Designing a minibinder against a YCII-related domain

The site on this YCII-related domain-containing protein posed a problem of mixed chemistry. Aromatic and aliphatic side chains lay among charged and polar groups, spread over helices, strands and loops. Covering such a surface releases water from the oily parts, but also takes water from polar groups, which then need other partners.

Target sequence: MKYVLMFVDSPQFAADLAAMDEPERNRAYARVQQWFADHHDKVTHHAYLMPPDTATTLRLDRGEPLVSDGPFVEGKEVVSGYAEIEVANLDEALRVASSWPACPVVEIRPIAG

Starting binder, a helical miniprotein of 75 residues: SEFDRVERFARDAMRAALAVQRRDGLTNKEAAALGLELFERRVRRELGREPDDVSNYIFTVSSYRERKADREARQ

Every verdict on binding came from a computed assessment of a predicted structure, and nothing was measured. Each step made swaps in the incumbent, the best design up to that point, and was judged against it.

1. Where the binder took leucine in place of Ala33 and histidine in place of Leu36, its predicted affinity climbed. Neither of these second-helix positions had kept a steady contact with the target. Now Leu33 lay against target Met50 and Thr54, and His36 also met Met50. The longer reach of leucine may have covered surface that alanine left open, although the credit could not be divided between the swaps. Both were carried forward.

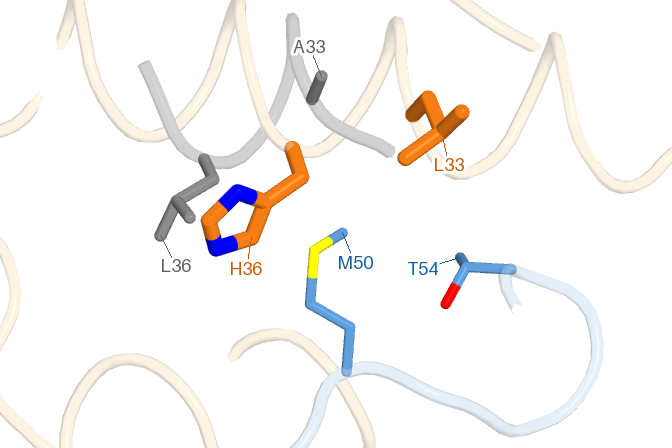
Leucine in place of Ala33 and histidine in place of Leu36 beside target Met50 and Thr54, with old side chains gray, new ones orange and target residues blue. Here and below, any dashes link polar atoms that lie close in one sampled model; a bond that most other predictions lack is treated as absent in the text.

2. With isoleucine in place of Leu33 and proline in place of Arg67, modelled binding was far worse. No reliable placement of the binder emerged. In the incumbent, Leu33 had covered target Met50 and Thr54, while Arg67, on the third helix, formed a salt bridge with target Asp53. Proline lacks both that charge and the backbone NH that a helix uses, making it a plausible culprit, though isoleucine may have contributed.

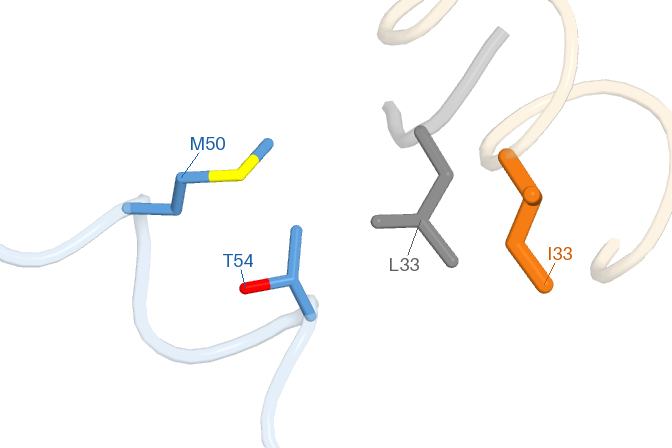
Isoleucine in place of Leu33, overlaid on the incumbent's pose near target Met50 and Thr54.

3. Introducing isoleucine in place of Lys29 and leucine in place of the binder's Asp53 greatly decreased predicted affinity. On the second helix, Ile29 still touched target Thr54 but could not reproduce lysine's hydrogen bond to Thr56 or salt bridge to Asp69. On the third, Leu53 rested against target Phe36 and His46, giving up aspartate's hydrogen bonds to His46 and the Tyr48 backbone. The added hydrocarbon apparently did not repay these polar losses.

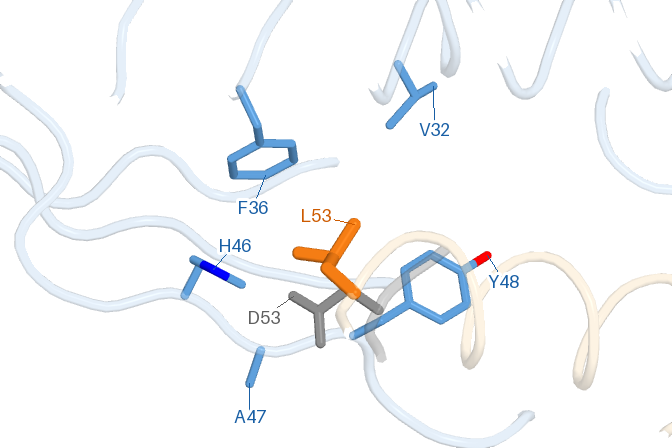
Leucine in place of binder Asp53, with target Val32, Phe36, His46, Ala47 and Tyr48.

4. Where glycine stood in place of Glu7 and asparagine in place of Ile58, computed affinity fell steeply. Glu7, on the first helix, had paired with target Arg25 and hydrogen-bonded to target Tyr29, which Ile58 touched from the third helix. The variant could not be positioned with confidence. Removing a polar and a nonpolar partner of the same tyrosine was probably costly, and flexible glycine may also have loosened its helix.

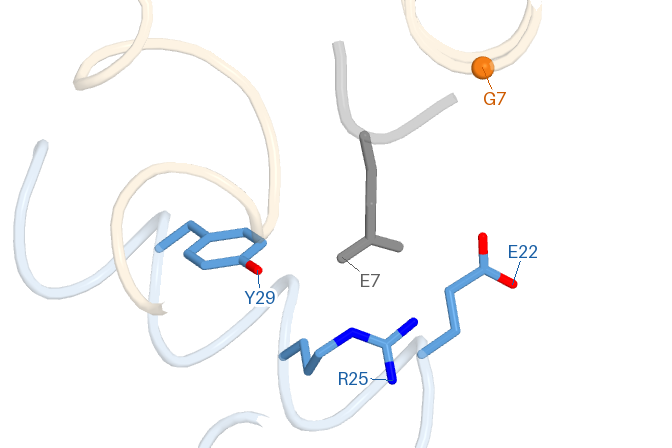
Glycine in place of Glu7, overlaid on the incumbent's pose near target Glu22, Arg25 and Tyr29.

5. With tyrosine in place of Val54 and glycine in place of Thr60, predicted binding was much worse. These third-helix residues had contacted target Gln33 and Tyr48, respectively, and the new complex was too uncertain to interpret. Tyrosine may have been too bulky for valine's space, while glycine left no side chain to meet the target's ring.

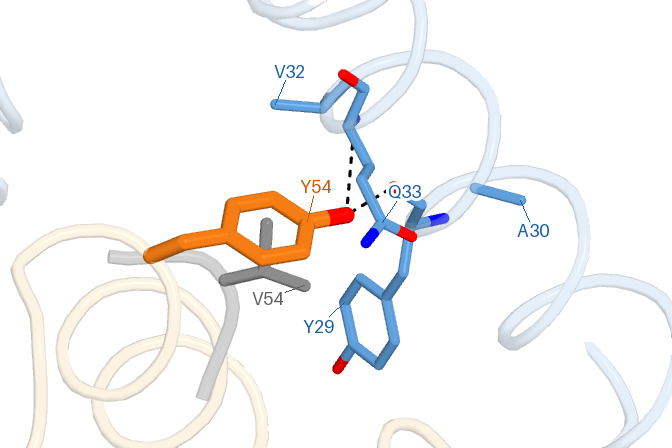
Tyrosine in place of Val54, with target Tyr29, Ala30, Val32 and Gln33.

6. Introducing tyrosine in place of Asp4 and arginine in place of Leu33 sharply decreased modelled affinity. Tyr4, on the first helix, leaned on target Glu22 and Asn26 but lacked aspartate's hydrogen bond to the latter. Arg33 found no lasting partner where leucine had met target Met50 and Thr54, suggesting that a long, charged side chain suited this patch poorly. The design from step 1 remained the incumbent.

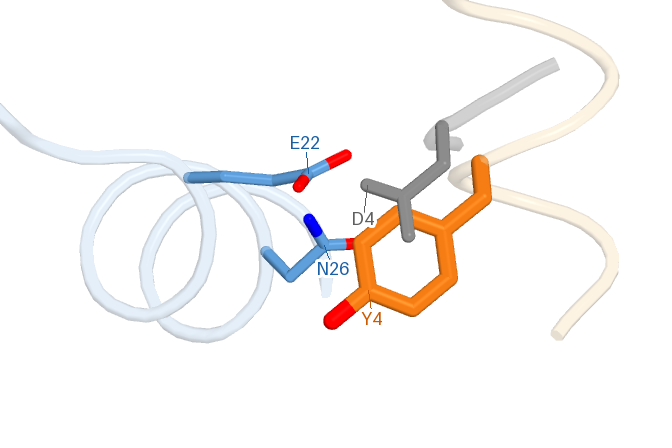
Tyrosine in place of Asp4, with target Glu22 and Asn26.

7. Where the binder took serine in place of Asp4 and phenylalanine in place of Asp53, its predicted affinity climbed greatly. Ser4 removed a negative charge from beside target Glu22 and hydrogen-bonded to both Glu22 and Asn26. Phe53 surrendered aspartate's hydrogen bonds but stayed against target His46, Ala47 and Tyr48, and also reached Phe7, Val32, Phe36 and Trp100. Its broad ring seemed to fill a largely aromatic pocket that leucine, in step 3, had only partly occupied. Both the packing and the relief of repulsion could have helped, and the pair entered the incumbent.

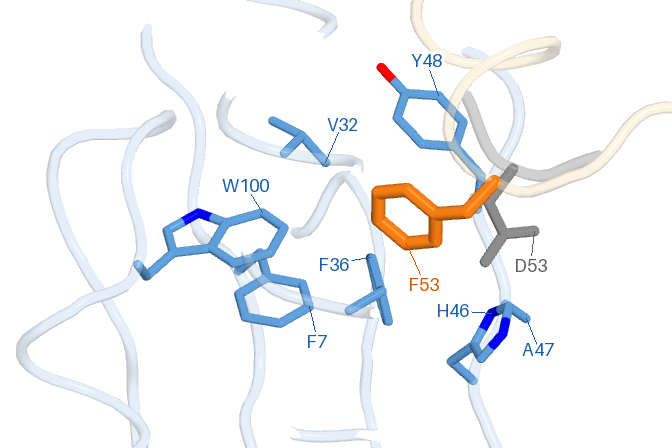
Phenylalanine in place of binder Asp53, among target Phe7, Val32, Phe36, His46, Tyr48 and Trp100.

8. With proline in place of Tyr57 and alanine in place of Thr60, computed binding was far worse. Tyr57 had spanned target Leu17, Tyr29, Val32 and Tyr48, and Thr60 had also touched that last residue. The variant had no trustworthy bound arrangement. Proline probably did double harm, removing a large ring and distorting the third helix, though alanine's share was unknown.

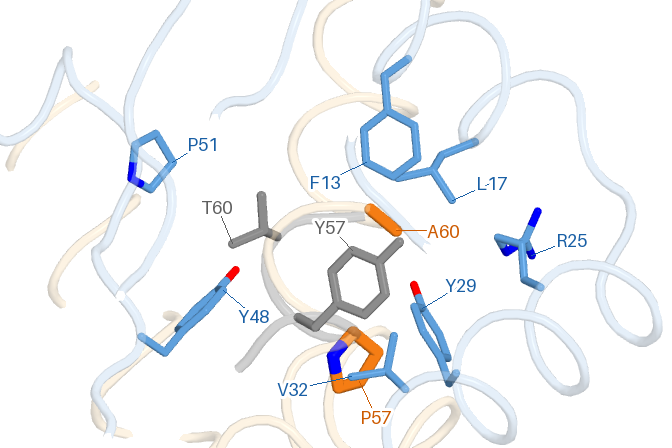
Proline in place of Tyr57 and alanine in place of Thr60, with target Leu17, Tyr29, Val32 and Tyr48.

9. Introducing histidine in place of Tyr57 and glutamate in place of Ile58 greatly decreased predicted affinity. The smaller His57 no longer reached target Val32. Glu58 gained a salt bridge to target Arg25 and a hydrogen bond to Tyr29, but the binder's Glu7 lost its bond to that tyrosine, and Ser4 its bond to target Asn26. New polar contacts can thus accompany a net loss, perhaps because they displace others and require a charge to shed water.

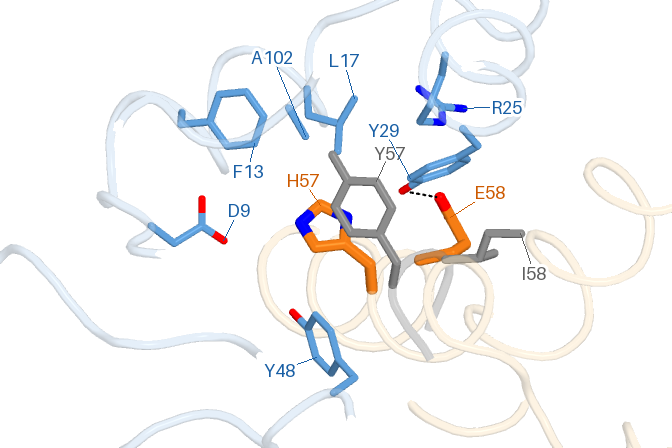
Histidine in place of Tyr57 and glutamate in place of Ile58, with target Leu17, Arg25, Tyr29 and Tyr48.

10. Where proline stood in place of Val54 and alanine in place of Val61, modelled affinity plunged. Val54 had nestled against target Tyr29, Val32 and Gln33, and Val61 against target Leu17 and Ala18. No dependable complex was obtained, but a disturbed third helix and a shortened nonpolar side chain offered a reasonable explanation.

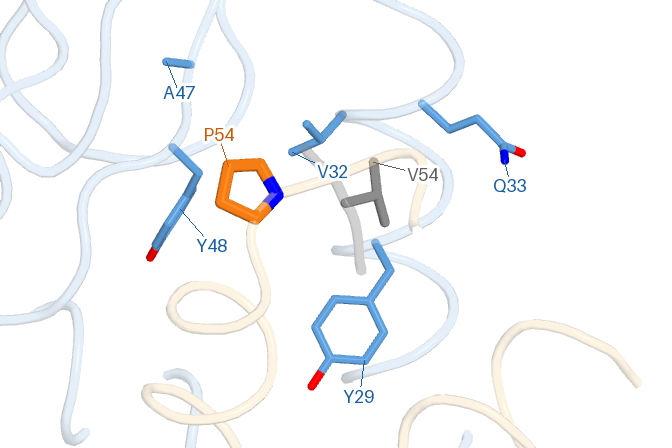
Proline in place of Val54, overlaid on the incumbent's pose near target Tyr29, Val32 and Gln33.

11. With tyrosine in place of Ser1 and histidine in place of Lys29, predicted binding was much worse. At the binder's N-terminus, serine had only grazed target Asn26, whereas tyrosine lay against Gln33. His29 hydrogen-bonded to the backbone of target Thr54 but lost the links to Thr56 and Asp69. Shorter than lysine and mostly neutral, histidine was probably a poor partner for that acidic region, echoing the losses in step 3.

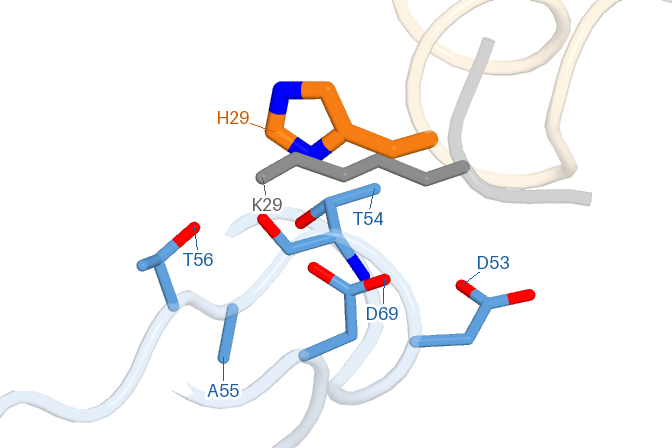
Histidine in place of Lys29, with target Thr54, Thr56 and Asp69.

12. Introducing histidine in place of Asn56 and isoleucine in place of Arg65 left computed affinity about unchanged. Both sat on the third helix. His56 met target Tyr48 as asparagine had, and Ile65 kept contact with target Ala18 and Arg25. Losing arginine's hydrogen bond to the Ala18 backbone may have been offset by removing its positive charge from beside Arg25. Neither swap was retained.

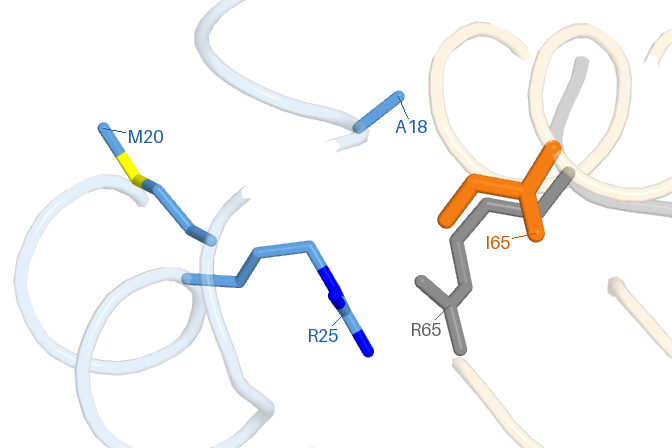
Isoleucine in place of Arg65, with target Ala18, Met20 and Arg25.

13. Where the binder took leucine in place of Ser63 and arginine in place of Tyr64, its predicted affinity rose. On the third helix, Leu63 just brushed target Pro51, where serine had made no steady contact. Arg64 lay along target Ala14 and Ala18, whereas tyrosine had covered Ala15 and Ala18. Target Met50 also exchanged the binder's Leu33 for Phe59 as a neighbour. These modest shifts did not clearly explain the gain, though leucine's preference for helices may have helped. Both swaps joined the incumbent.

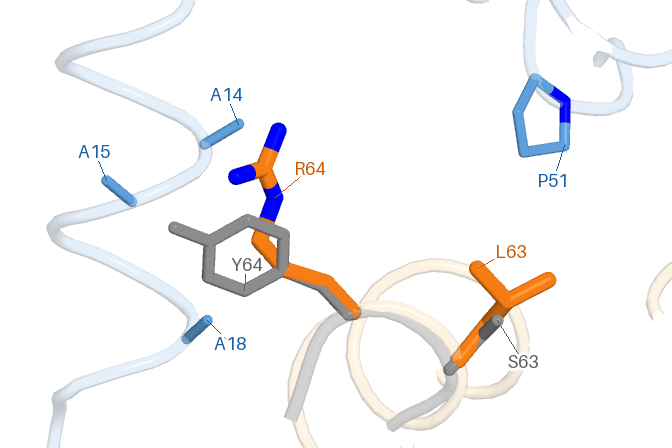
Leucine in place of Ser63 and arginine in place of Tyr64, with target Ala14, Ala15, Ala18 and Pro51.

14. With glutamate in place of Phe3 and arginine in place of Lys29, modelled binding was worse. Arg29 preserved lysine's contacts with target Thr54, Thr56 and Asp69. On the first helix, however, Phe3 had covered target Tyr29, Ala30 and Gln33, and Glu3 kept only the tyrosine. The contacts pointed toward the missing ring as the cause, without proving arginine harmless.

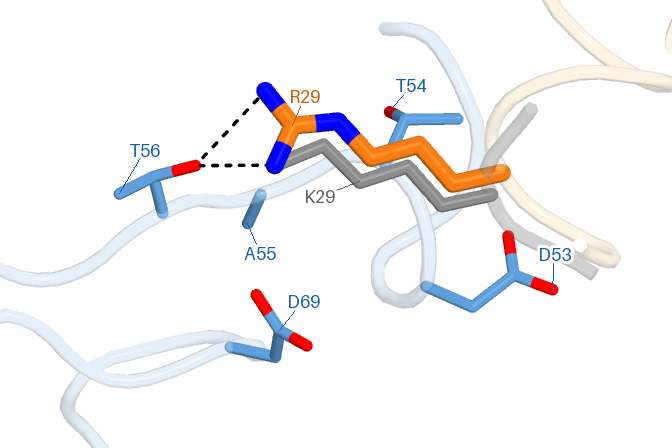
Arginine in place of Lys29, with target Thr54, Thr56 and Asp69.

15. Introducing proline in place of Leu33 and histidine in place of Tyr57 decreased predicted affinity. Pro33 left target Thr54 and scarcely reached Met50. His57 gained a hydrogen bond to target Tyr48 but lost touch with Leu17 and Val32, and the binder's Arg64 parted from target Ala14 and Ala18. As in step 9, histidine seemed too small to cover tyrosine's ground, and proline may have strained the second helix.

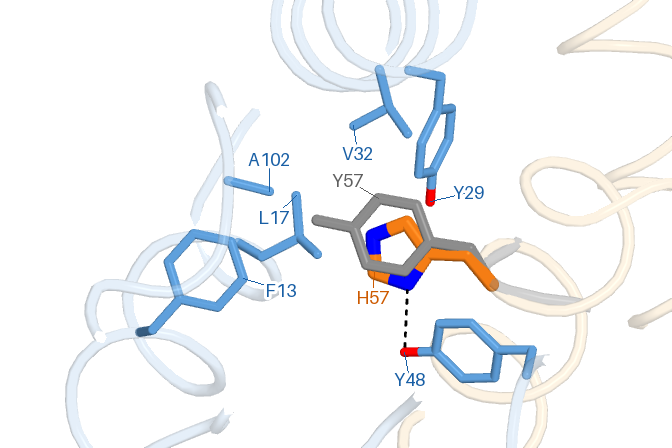
Histidine in place of Tyr57, with target Leu17, Tyr29, Val32 and Tyr48.

16. Where isoleucine stood in place of Phe53 and lysine in place of Tyr57, computed affinity fell. Ile53 still met target Phe36, His46, Ala47 and Tyr48 but missed Phe7, Val32 and Trp100. Lys57 retained much of tyrosine's packing, yet lost target Leu17 and brought a charge into nonpolar surroundings. Together with steps 3 and 7, this suggested that size and shape mattered at binder position 53, beyond hydrophobicity alone.

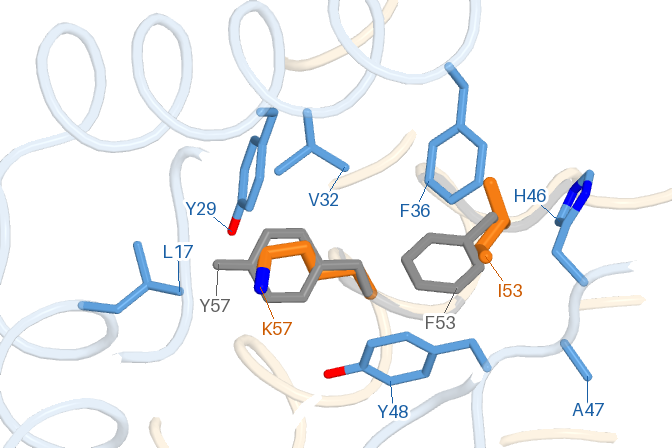
Isoleucine in place of Phe53 and lysine in place of Tyr57, with target Leu17, Tyr29, Val32, Phe36 and Tyr48.

17. With leucine in place of Glu7 and methionine in place of Thr60, predicted binding was worse. Leu7 touched target Glu22 without glutamate's repulsion, but forfeited the salt bridge to Arg25 and hydrogen bond to Tyr29. Met60 extended beyond target Tyr48 to Met50 and Pro51, while the binder's Phe59 lost Met50 and its Lys29 lost the bridge to target Asp69. The wider packing apparently failed to cover these losses, and the incumbent stood.

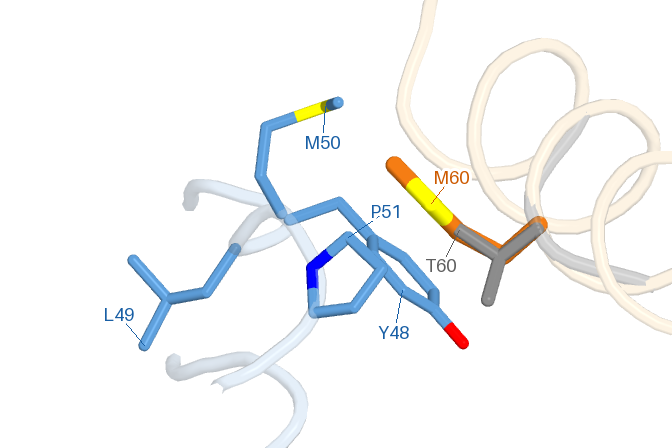
Methionine in place of Thr60, with target Tyr48, Leu49, Met50 and Pro51.

The best design overall was the incumbent from step 13, which was predicted to bind far better than the start. It carried Ser4, Leu33, His36, Phe53, Leu63 and Arg64.

Final sequence: SEFSRVERFARDAMRAALAVQRRDGLTNKEAALLGHELFERRVRRELGREPDFVSNYIFTVSLRRERKADREARQ

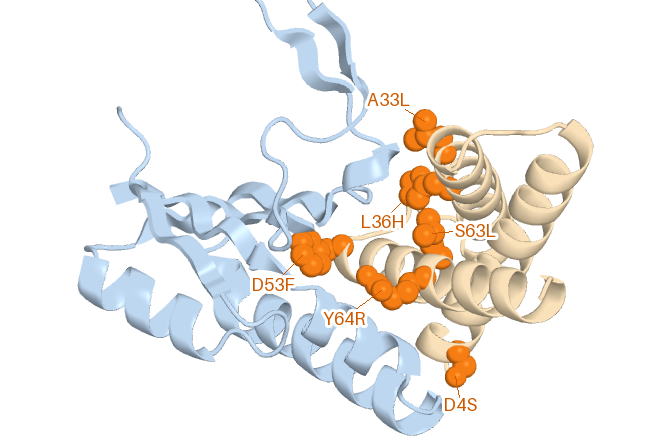
The whole final complex, with the target pale blue, the binder pale orange and side chains that differ from the start as orange spheres.

Because swaps always came in pairs, preferences at single positions remained inferences. The predictions favored an intact third helix carrying large aromatic side chains: Phe53 in the pocket lined by target Phe7, Phe36 and Trp100, and Tyr57 across target Leu17, Tyr29, Val32 and Tyr48. Around these, they favored keeping the binder's compact Val54, Ile58, Thr60 and Val61, with Leu63 and Arg64 further along. Phe3 covered more of the target's helical surface, and Leu33 and His36 met the patch at target Thr54 and Met50.

At the polar margins, the predictions favored a long, positive side chain at binder position 29 for target Thr56 and Asp69, glutamate at position 7 for target Arg25 and Tyr29, and a small, neutral hydrogen-bonding residue at position 4 beside target Glu22. They went against designs that put proline or glycine into the helices, shrank the central rings, placed charges where nonpolar side chains had packed, or traded salt bridges for hydrocarbon.